User: The target is a DUF6969 family protein from the Brucella/Ochrobactrum group.

Target sequence: MISSAAKERAAQEMAYCENILAKSGSGVLLRILPAQGLKTWKHYPEKDVYDHATGAQWYYHCHDDAERQGEHGHFHCFVRPDGPESSPCHLIAISVDARGKLRRLFTVNQWVVGDQWYDAERTNGYLERFNIELADPDFLVNRWLTAVVTQYEAEIIRLNLERDSYVESLGRDISDVGSDRNIEILSALKL

Starting minibinder sequence: MRRKYSKKTIENIKMMILYRFGVDPEKVDKVYDYVVDKIDEEGADLSDVKSLLEVIDEFKDEYQV

Backbone model:
Amino acid sequence: MISSAAKERAAQEMAYCENILAKSGSGVLLRILPAQGLKTWKHYPEKDVYDHATGAQWYYHCHDDAERQGEHGHFHCFVRPDGPESSPCHLIAISVDARGKLRRLFTVNQWVVGDQWYDAERTNGYLERFNIELADPDFLVNRWLTAVVTQYEAEIIRLNLERDSYVESLGRDISDVGSDRNIEILSALKL
Amino acid sequence: MRRKYSKKTIENIKMMILYRFGVDPEKVDKVYDYVVDKIDEEGADLSDVKSLLEVIDEFKDEYQV
């Protein structure tokens, strides 16, 4: 778990990135989305962002699912603990409104992202590795997303614990739960 | 010779400059020209964030001394 100083530095980094984007006439979503409209289920960028130094991976999209008005889409954040050929571990989803303002943190069932199942202890153990220091698709977006995950480390840890508690409460085989398309969001926190 | 950079590459370099210098349009253009000249001269990899930040920081040190 990060220190209070590290959490504060992450909050400052997040705000700095947002301020620079805003003053340049841009925003998080404007830097990563095509000039033409967003397509449902498409990854933005088309190839997921992957940082070979850390194993961190992310993409942005939205689905057809009814979201509350005010949410545009969400980022999916992963770590590949054993290199680019290994199965990714989903850490968290981060939803934003159309202006790129944070709205929710949430965890998703296995079928949603197609990852291998990692329990909360393992998932949370990889969280500190989420760090993107790449120019593509946009350096400020990569630093911003890294800062968001770092700033909300405690909340993400709690959400992954809640995720596993919810799955356990269903009293079903874990592989059966993981493929059940009627079970999508496992835990969530409005910001 | 002269290197052609995609619009996306140009924007990415400028975002890294903004990250280091903040929003100052005059500085962005000057730093960008310096970075491009250094890359063309030395053949640096445009996908290598570490190398690009080093070139940007070199200008910052020289300009502000």
């Amino acid at each position: 778990m990060i220190s209070s100083a590290a959490k504060e530095r992450a909050a400052q980094e997040m705000a700095y990135c947002e301020n620079i984007l805003a003053k340049s006439g841009s925003g998080v979503l404007l830097r990563i989305l095509p000039a033409q409209g967003l397509k449902t289920w498409k990854h933005y960028p088309e190839k997921d962002v992957y940082d070979h130094a850390t194993g961190a991976q992310w993409y942005y999209h939205c689905h057809d699912d009814a979201e509350r008005q005010g949410e545009h889409g969400h980022f999916h954040c992963f770590v590949r603990p054993d290199g680019p050929e290994s199965s990714p571990c989903h850490l968290i989803a981060i939803s934003v409104d159309a202006r790129g303002k944070l709205r929710r943190l949430f965890t998703v069932n296995q079928w949603v992202v197609g990852d291998q199942w990692y329990d909360a202890e393992r998932t949370n153990g990889y969280l500190e590795r989420f760090n993107i220091e790449l120019a593509d698709p946009d350096f400020l977006v990569n630093r911003w997303l890294t800062a968001v995950v770092t700033q909300y480390e405690a909340e993400i840890i709690r959400l992954n614990l809640e995720r596993d508690s919810y799955v356990e409460s269903l009293g079903r085989d874990i592989s059966d739960v993981g493929s059940d398309r009627n079970i999508e969001i496992l835990s969530a926190l409005k910001l | 010779m002269r290197r052609k950079y995609s619009k996306k590459t140009i924007e990415n370099i400028k975002m890294m400059i903004l990250y280091r210098f903040g929003v100052d349009p005059e500085k962005v253009d000057k730093v960008y020209d310096y970075v491009v000249d250094k890359i063309d001269e030395e053949g640096a990899d445009l996908s290598d964030v570490k190398s690009l930040l080093e070139v940007i920081d070199e200008f910052k040190d020289e300009y502000q001394v």

Advisor: All structures and outcomes discussed here are model predictions, and none comes from an experiment.

User: What does M16N do in the binder's first helix?

Advisor: It is computed to be strongly unfavorable. In the parent, M16 rests against the target's F139, whereas with asparagine the binder has no reliable placement. A short polar amide is probably a poor partner for that aromatic ring, and M16 stays.

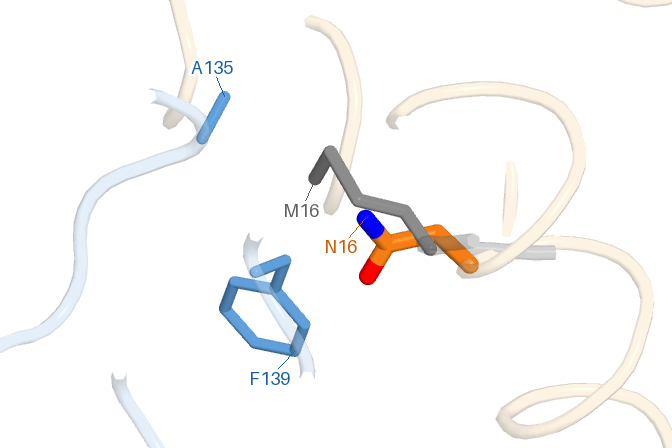
M16N laid onto the parent's pose near target A135 and F139, with the old side chain gray, the new one orange and target residues blue. Only one of the repeated predictions is pictured each time, with dashes for its possible hydrogen bonds; a bond that most other predictions lack is treated as absent in the text.

User: What about K8V, in the same helix?

Advisor: That design comes out far behind in the prediction. K8 donates a hydrogen bond to the backbone of target P137, and the valine design finds no convincing binding mode. Valine has neither lysine's reach nor its donor group, which may explain the loss.

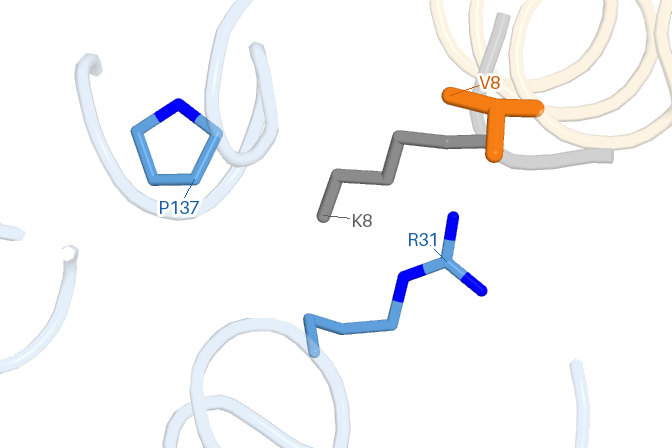
K8V with target R31 and P137.

User: How does M15S fare, also in helix 1?

Advisor: The modelled interface improves, and this design becomes the parent. M15 lies against target R31, D138 and L140. Serine keeps the L140 contact and forms a hydrogen bond with R31, so a small hydroxyl seems to suit this partly charged spot better than a long nonpolar chain.

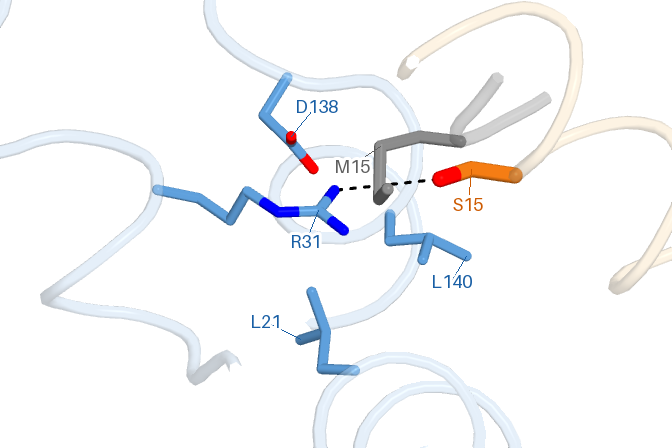
M15S with target L21, R31, D138 and L140.

User: And Y19F, one turn along that helix?

Advisor: The predicted effect is negative. Y19 hydrogen-bonds to target E13, bonds through its backbone to Y16, and nestles among the target's E13, Y16, I20, F139, L140 and R143. Phenylalanine touches E13, C17, F139 and R143 but makes neither bond. The tyrosine hydroxyl likely helps hold the ring in position.

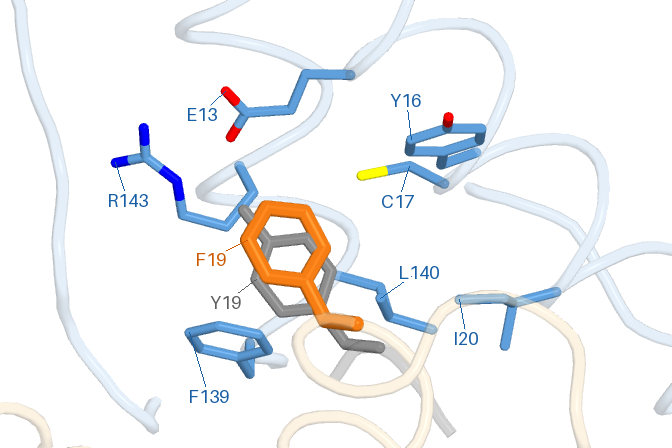
Y19F with target E13, Y16, C17, I20, F139, L140 and R143.

User: What happens with M16V?

Advisor: It is predicted to bind much worse. In this parent M16 contacts target A135 and F139, and valine leaves the docking uncertain. Since asparagine also does badly, nonpolar character alone seems insufficient, and methionine's length and flexibility may matter.

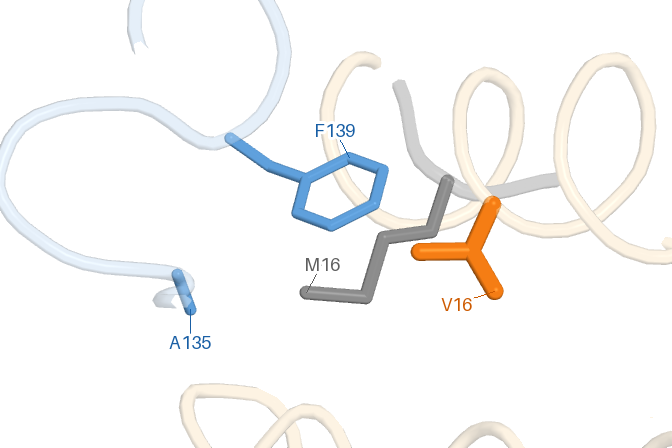
M16V with target A135 and F139.

User: What does V49R do in the binder's third helix?

Advisor: The modelled interface deteriorates sharply. V49 sits against the target's loop residues E133, L134 and A135, as well as F139. No dependable complex emerges with arginine, whose long, charged side chain probably fits this largely nonpolar patch poorly, despite the nearby glutamate.

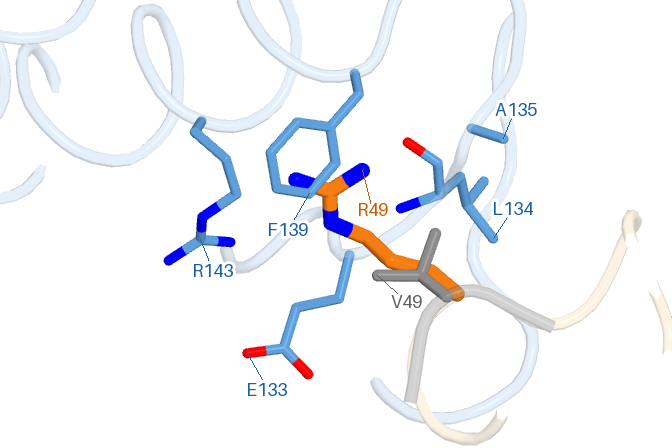
V49R laid onto the parent's pose, with target E133, L134, A135, F139 and R143.

User: How does Y19E compare with the parent?

Advisor: It comes out far behind in the prediction, with no clear placement on the target. Glutamate removes the ring that lies among target Y16, I20, F139 and L140. It would also put a negative charge near target E13, plausibly turning a hydrogen bond into repulsion.

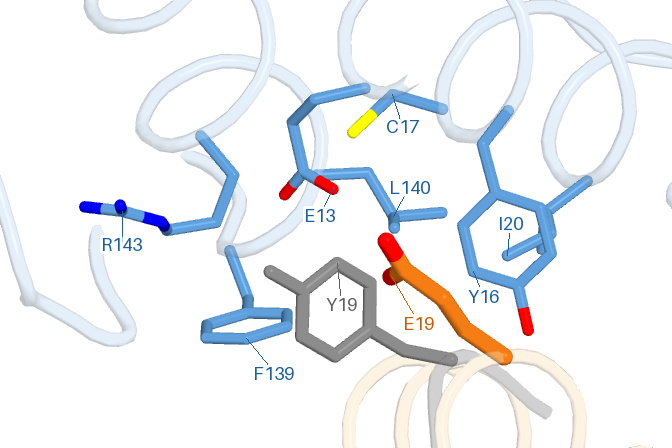
Y19E laid onto the parent's pose, with target residues including E13, Y16, F139 and R143.

User: What about S15L?

Advisor: The predicted effect is strongly negative. The parent's serine bonds to target R31 and touches L140, while the leucine design cannot be positioned with confidence. Leucine's side chain cannot make that bond, and its branched bulk may crowd the site.

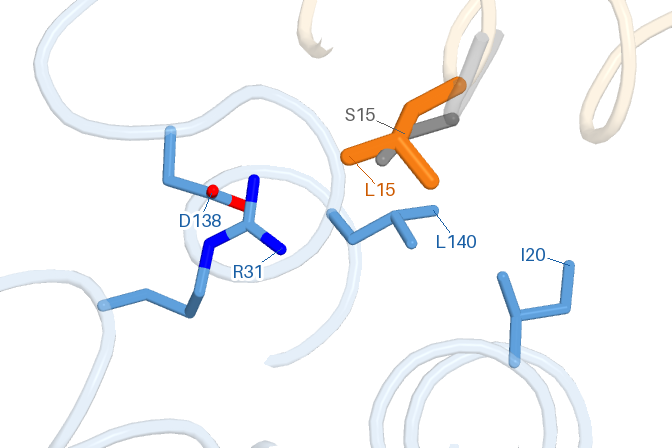
S15L with target I20, R31, D138 and L140.

User: And S15Q?

Advisor: This too is computed to be highly unfavorable, so S15 stays. Glutamine still touches target L140 but loses the bond to R31, while the backbone of binder G22 gains one to target Y16. Polarity is apparently not enough here: serine's short length may be what places its hydroxyl well.

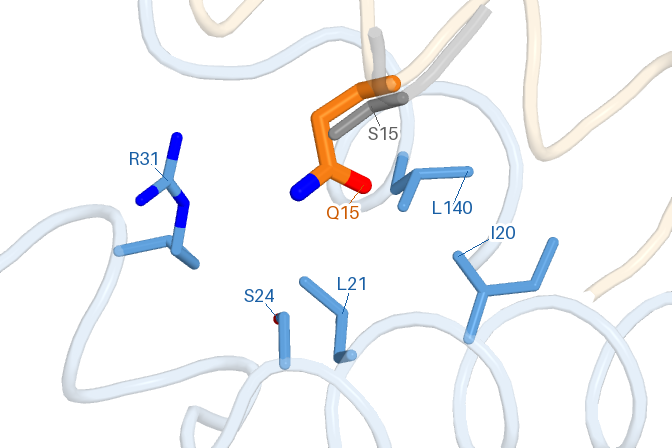
S15Q with target I20, L21, S24, R31 and L140.

User: What is the outcome for Y19R?

Advisor: The design is predicted to bind far worse. Arginine could in principle pair with target E13, tyrosine's hydrogen-bond partner, but no trustworthy arrangement appears. Losing the aromatic ring and bringing a positive charge near target R143 are both possible causes.

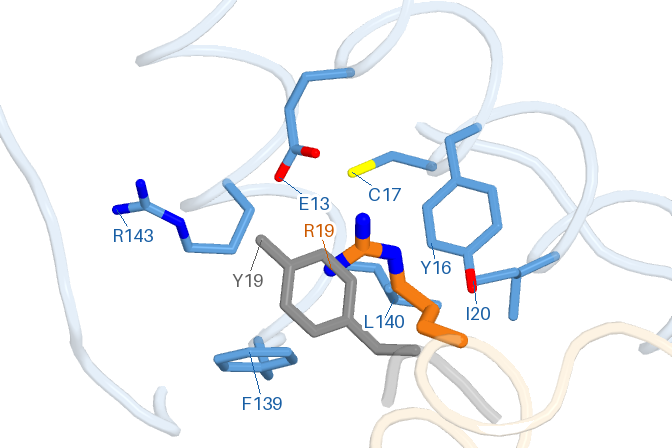
Y19R laid onto the parent's pose, with target residues including E13, Y16, F139 and R143.

User: How about Y19M?

Advisor: The modelled interface deteriorates badly, and the binder shifts. Methionine touches target E133 and R143, giving up tyrosine's bonds to E13 and Y16. Binder S15 loses target R31 and L140, and binder L18 leaves target I20. Instead, binder E11 meets I20, while binder N12 and S15 meet target F139. This suggests that tyrosine helps position the whole helix.

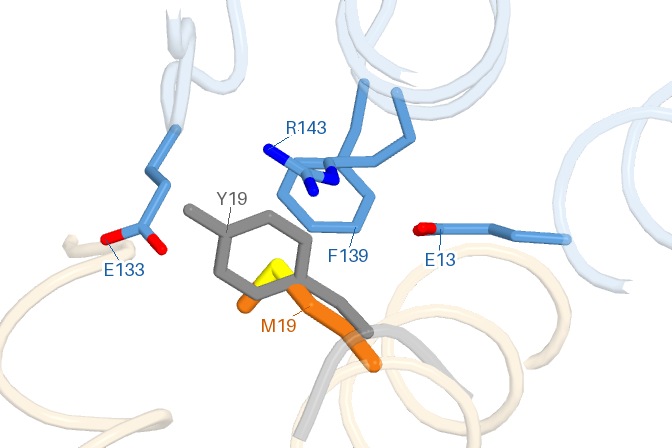
Y19M with the old binder laid onto the new pose, near target E13, E133, F139 and R143.

User: What does S47H do, in the binder loop before helix 3?

Advisor: It comes out ahead in the prediction and joins M15S in the parent. S47 has no consistent contact with the target, whereas histidine hydrogen-bonds to target D136, probably thanks to its longer reach. Binder K8 also gains a bond to the backbone of target R31 and contact with D138, so some of the benefit may be indirect.

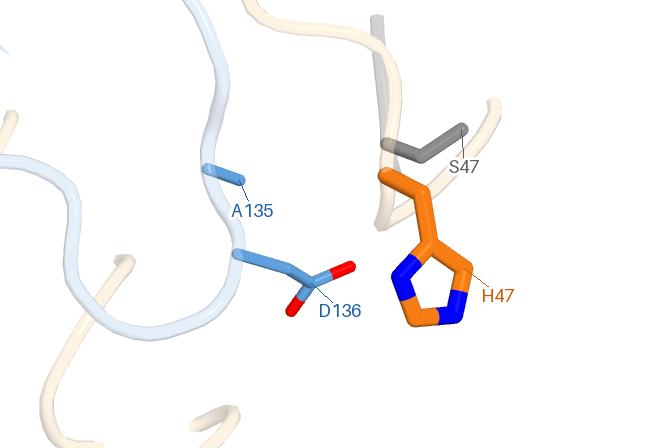
S47H with target A135 and D136.

User: How does V49F fare on that parent?

Advisor: It is computed to be unfavorable. Like valine, phenylalanine touches target E133, L134 and F139, but it trades A135 for R143. The larger ring may sit less snugly against the target loop, and V49 is retained.

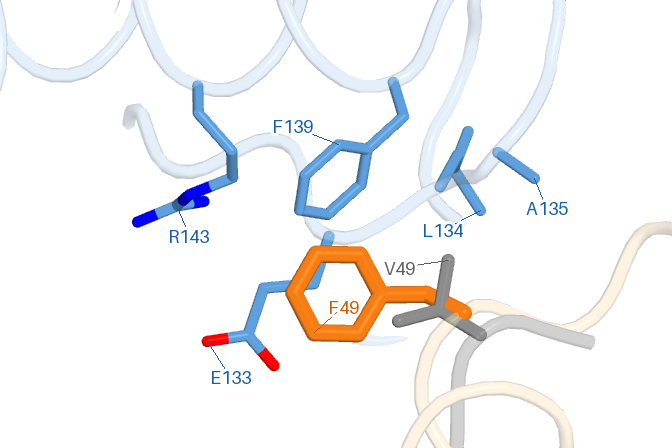
V49F with target E133, L134, A135, F139 and R143.

User: And L53F, a turn further along helix 3?

Advisor: This design is predicted to bind better and becomes the parent. L53 makes no lasting target contact, but phenylalanine reaches target F139, plausibly adding useful packing between aromatic rings. Binder K8 also rearranges, gaining a bond to the backbone of target L30 while losing its bond to P137 and its packing and salt bridge with D138. Binder N12 now touches D138.

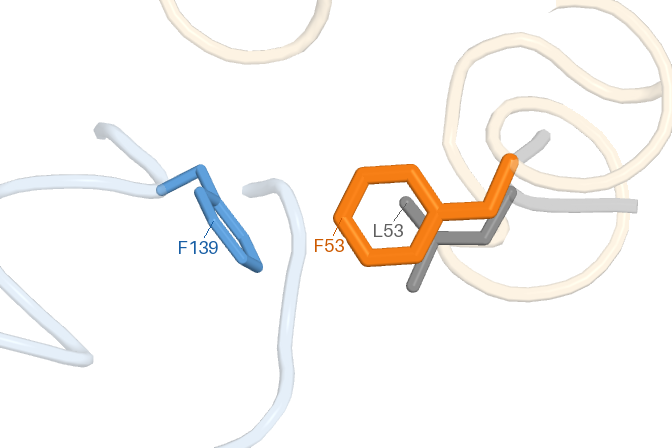
L53F with target F139.

User: What happens with K8D?

Advisor: The predicted effect is large and negative. K8 hydrogen-bonds to the backbone of target L30 and R31, while aspartate holds no stable contact. The binder shifts, losing the bond from its L18 backbone to target Y16 and the packing of its Y19 against target E13. As with valine, a short side chain lacking a donor presumably cannot engage backbone carbonyls.

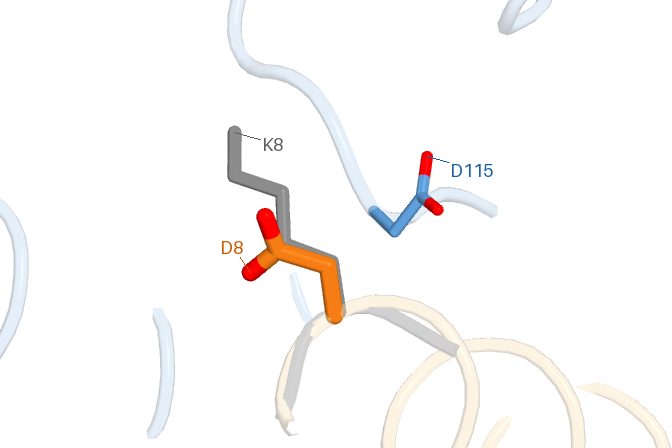
K8D with the old binder laid onto the new pose, showing target D115.

User: What about F53Y?

Advisor: It falls far behind the parent in the prediction. Tyrosine still meets target F139, but binder K8 loses its bond to target L30, and binder N12 loses contact with target D138. The added hydroxyl might be costly to bury, though the contacts do not clearly explain so large a drop.

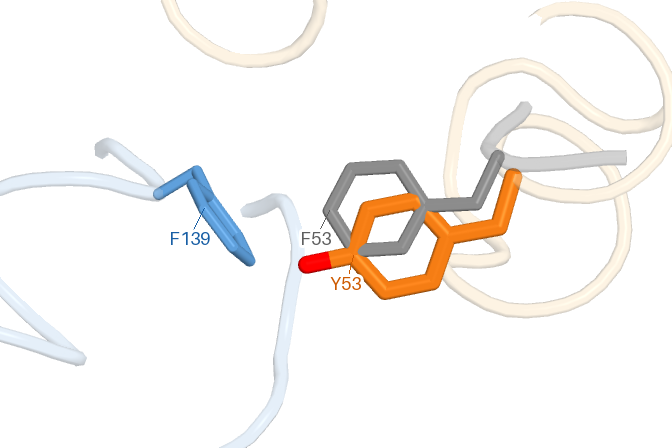
F53Y with target F139.

User: How does V49I compare?

Advisor: It is predicted to bind worse, so valine stays. Isoleucine keeps the parent's contacts with target L134, A135 and F139 and adds E133, so contacts alone do not explain the result. Taken with arginine and phenylalanine, it suggests limited room for anything larger than valine.

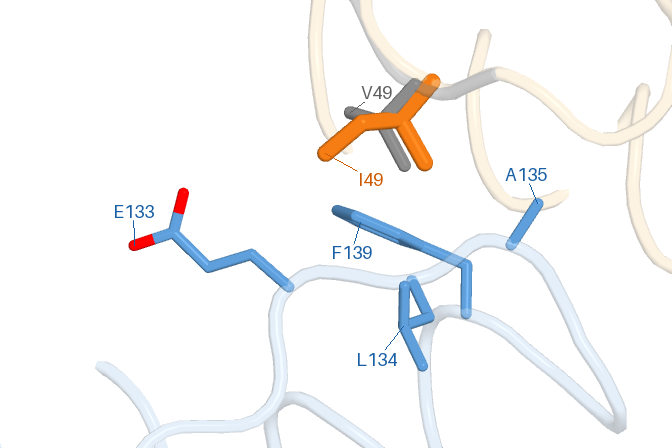
V49I with target E133, L134, A135 and F139.

User: Which design is best overall?

Advisor: M15S+S47H+L53F, which is predicted to bind far better than the starting design and has a confidently modelled interface.

Its sequence: MRRKYSKKTIENIKSMILYRFGVDPEKVDKVYDYVVDKIDEEGADLHDVKSLFEVIDEFKDEYQV

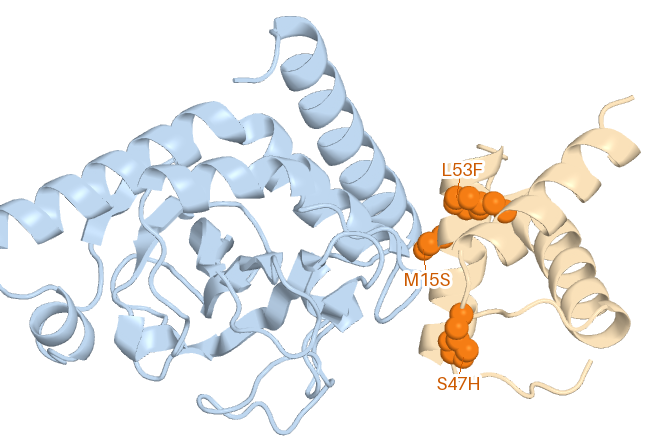
The whole final complex, with the target pale blue, the binder pale orange and the M15S+S47H+L53F side chains as orange spheres.

User: What does this target want from a binder?

Advisor: The predictions favor nonpolar packing around target F139, bordered by well-placed hydrogen bonds. The binder surrounds that ring with a long, flexible M16, a compact V49, an aromatic F53 and Y19, whose ring also meets target Y16, I20 and L140 while its hydroxyl bonds to E13. Binder L18 adds contact with target Y16 and I20.

At the polar edges, they favor a long donor at binder K8 for the backbone of target L30 and R31, a small hydroxyl at binder S15 for R31, and binder H47 for target D136. Binder E11 forms a salt bridge with R31, and binder N12 bonds to the backbone of target A135 and F139, though E11, N12 and L18 are untested by replacement.

The predictions argue against short side chains at binder positions 8 and 16, larger ones at 15 and 49, a hydroxyl on the ring at 53, and exchanging Y19 for phenylalanine, methionine or a charged residue.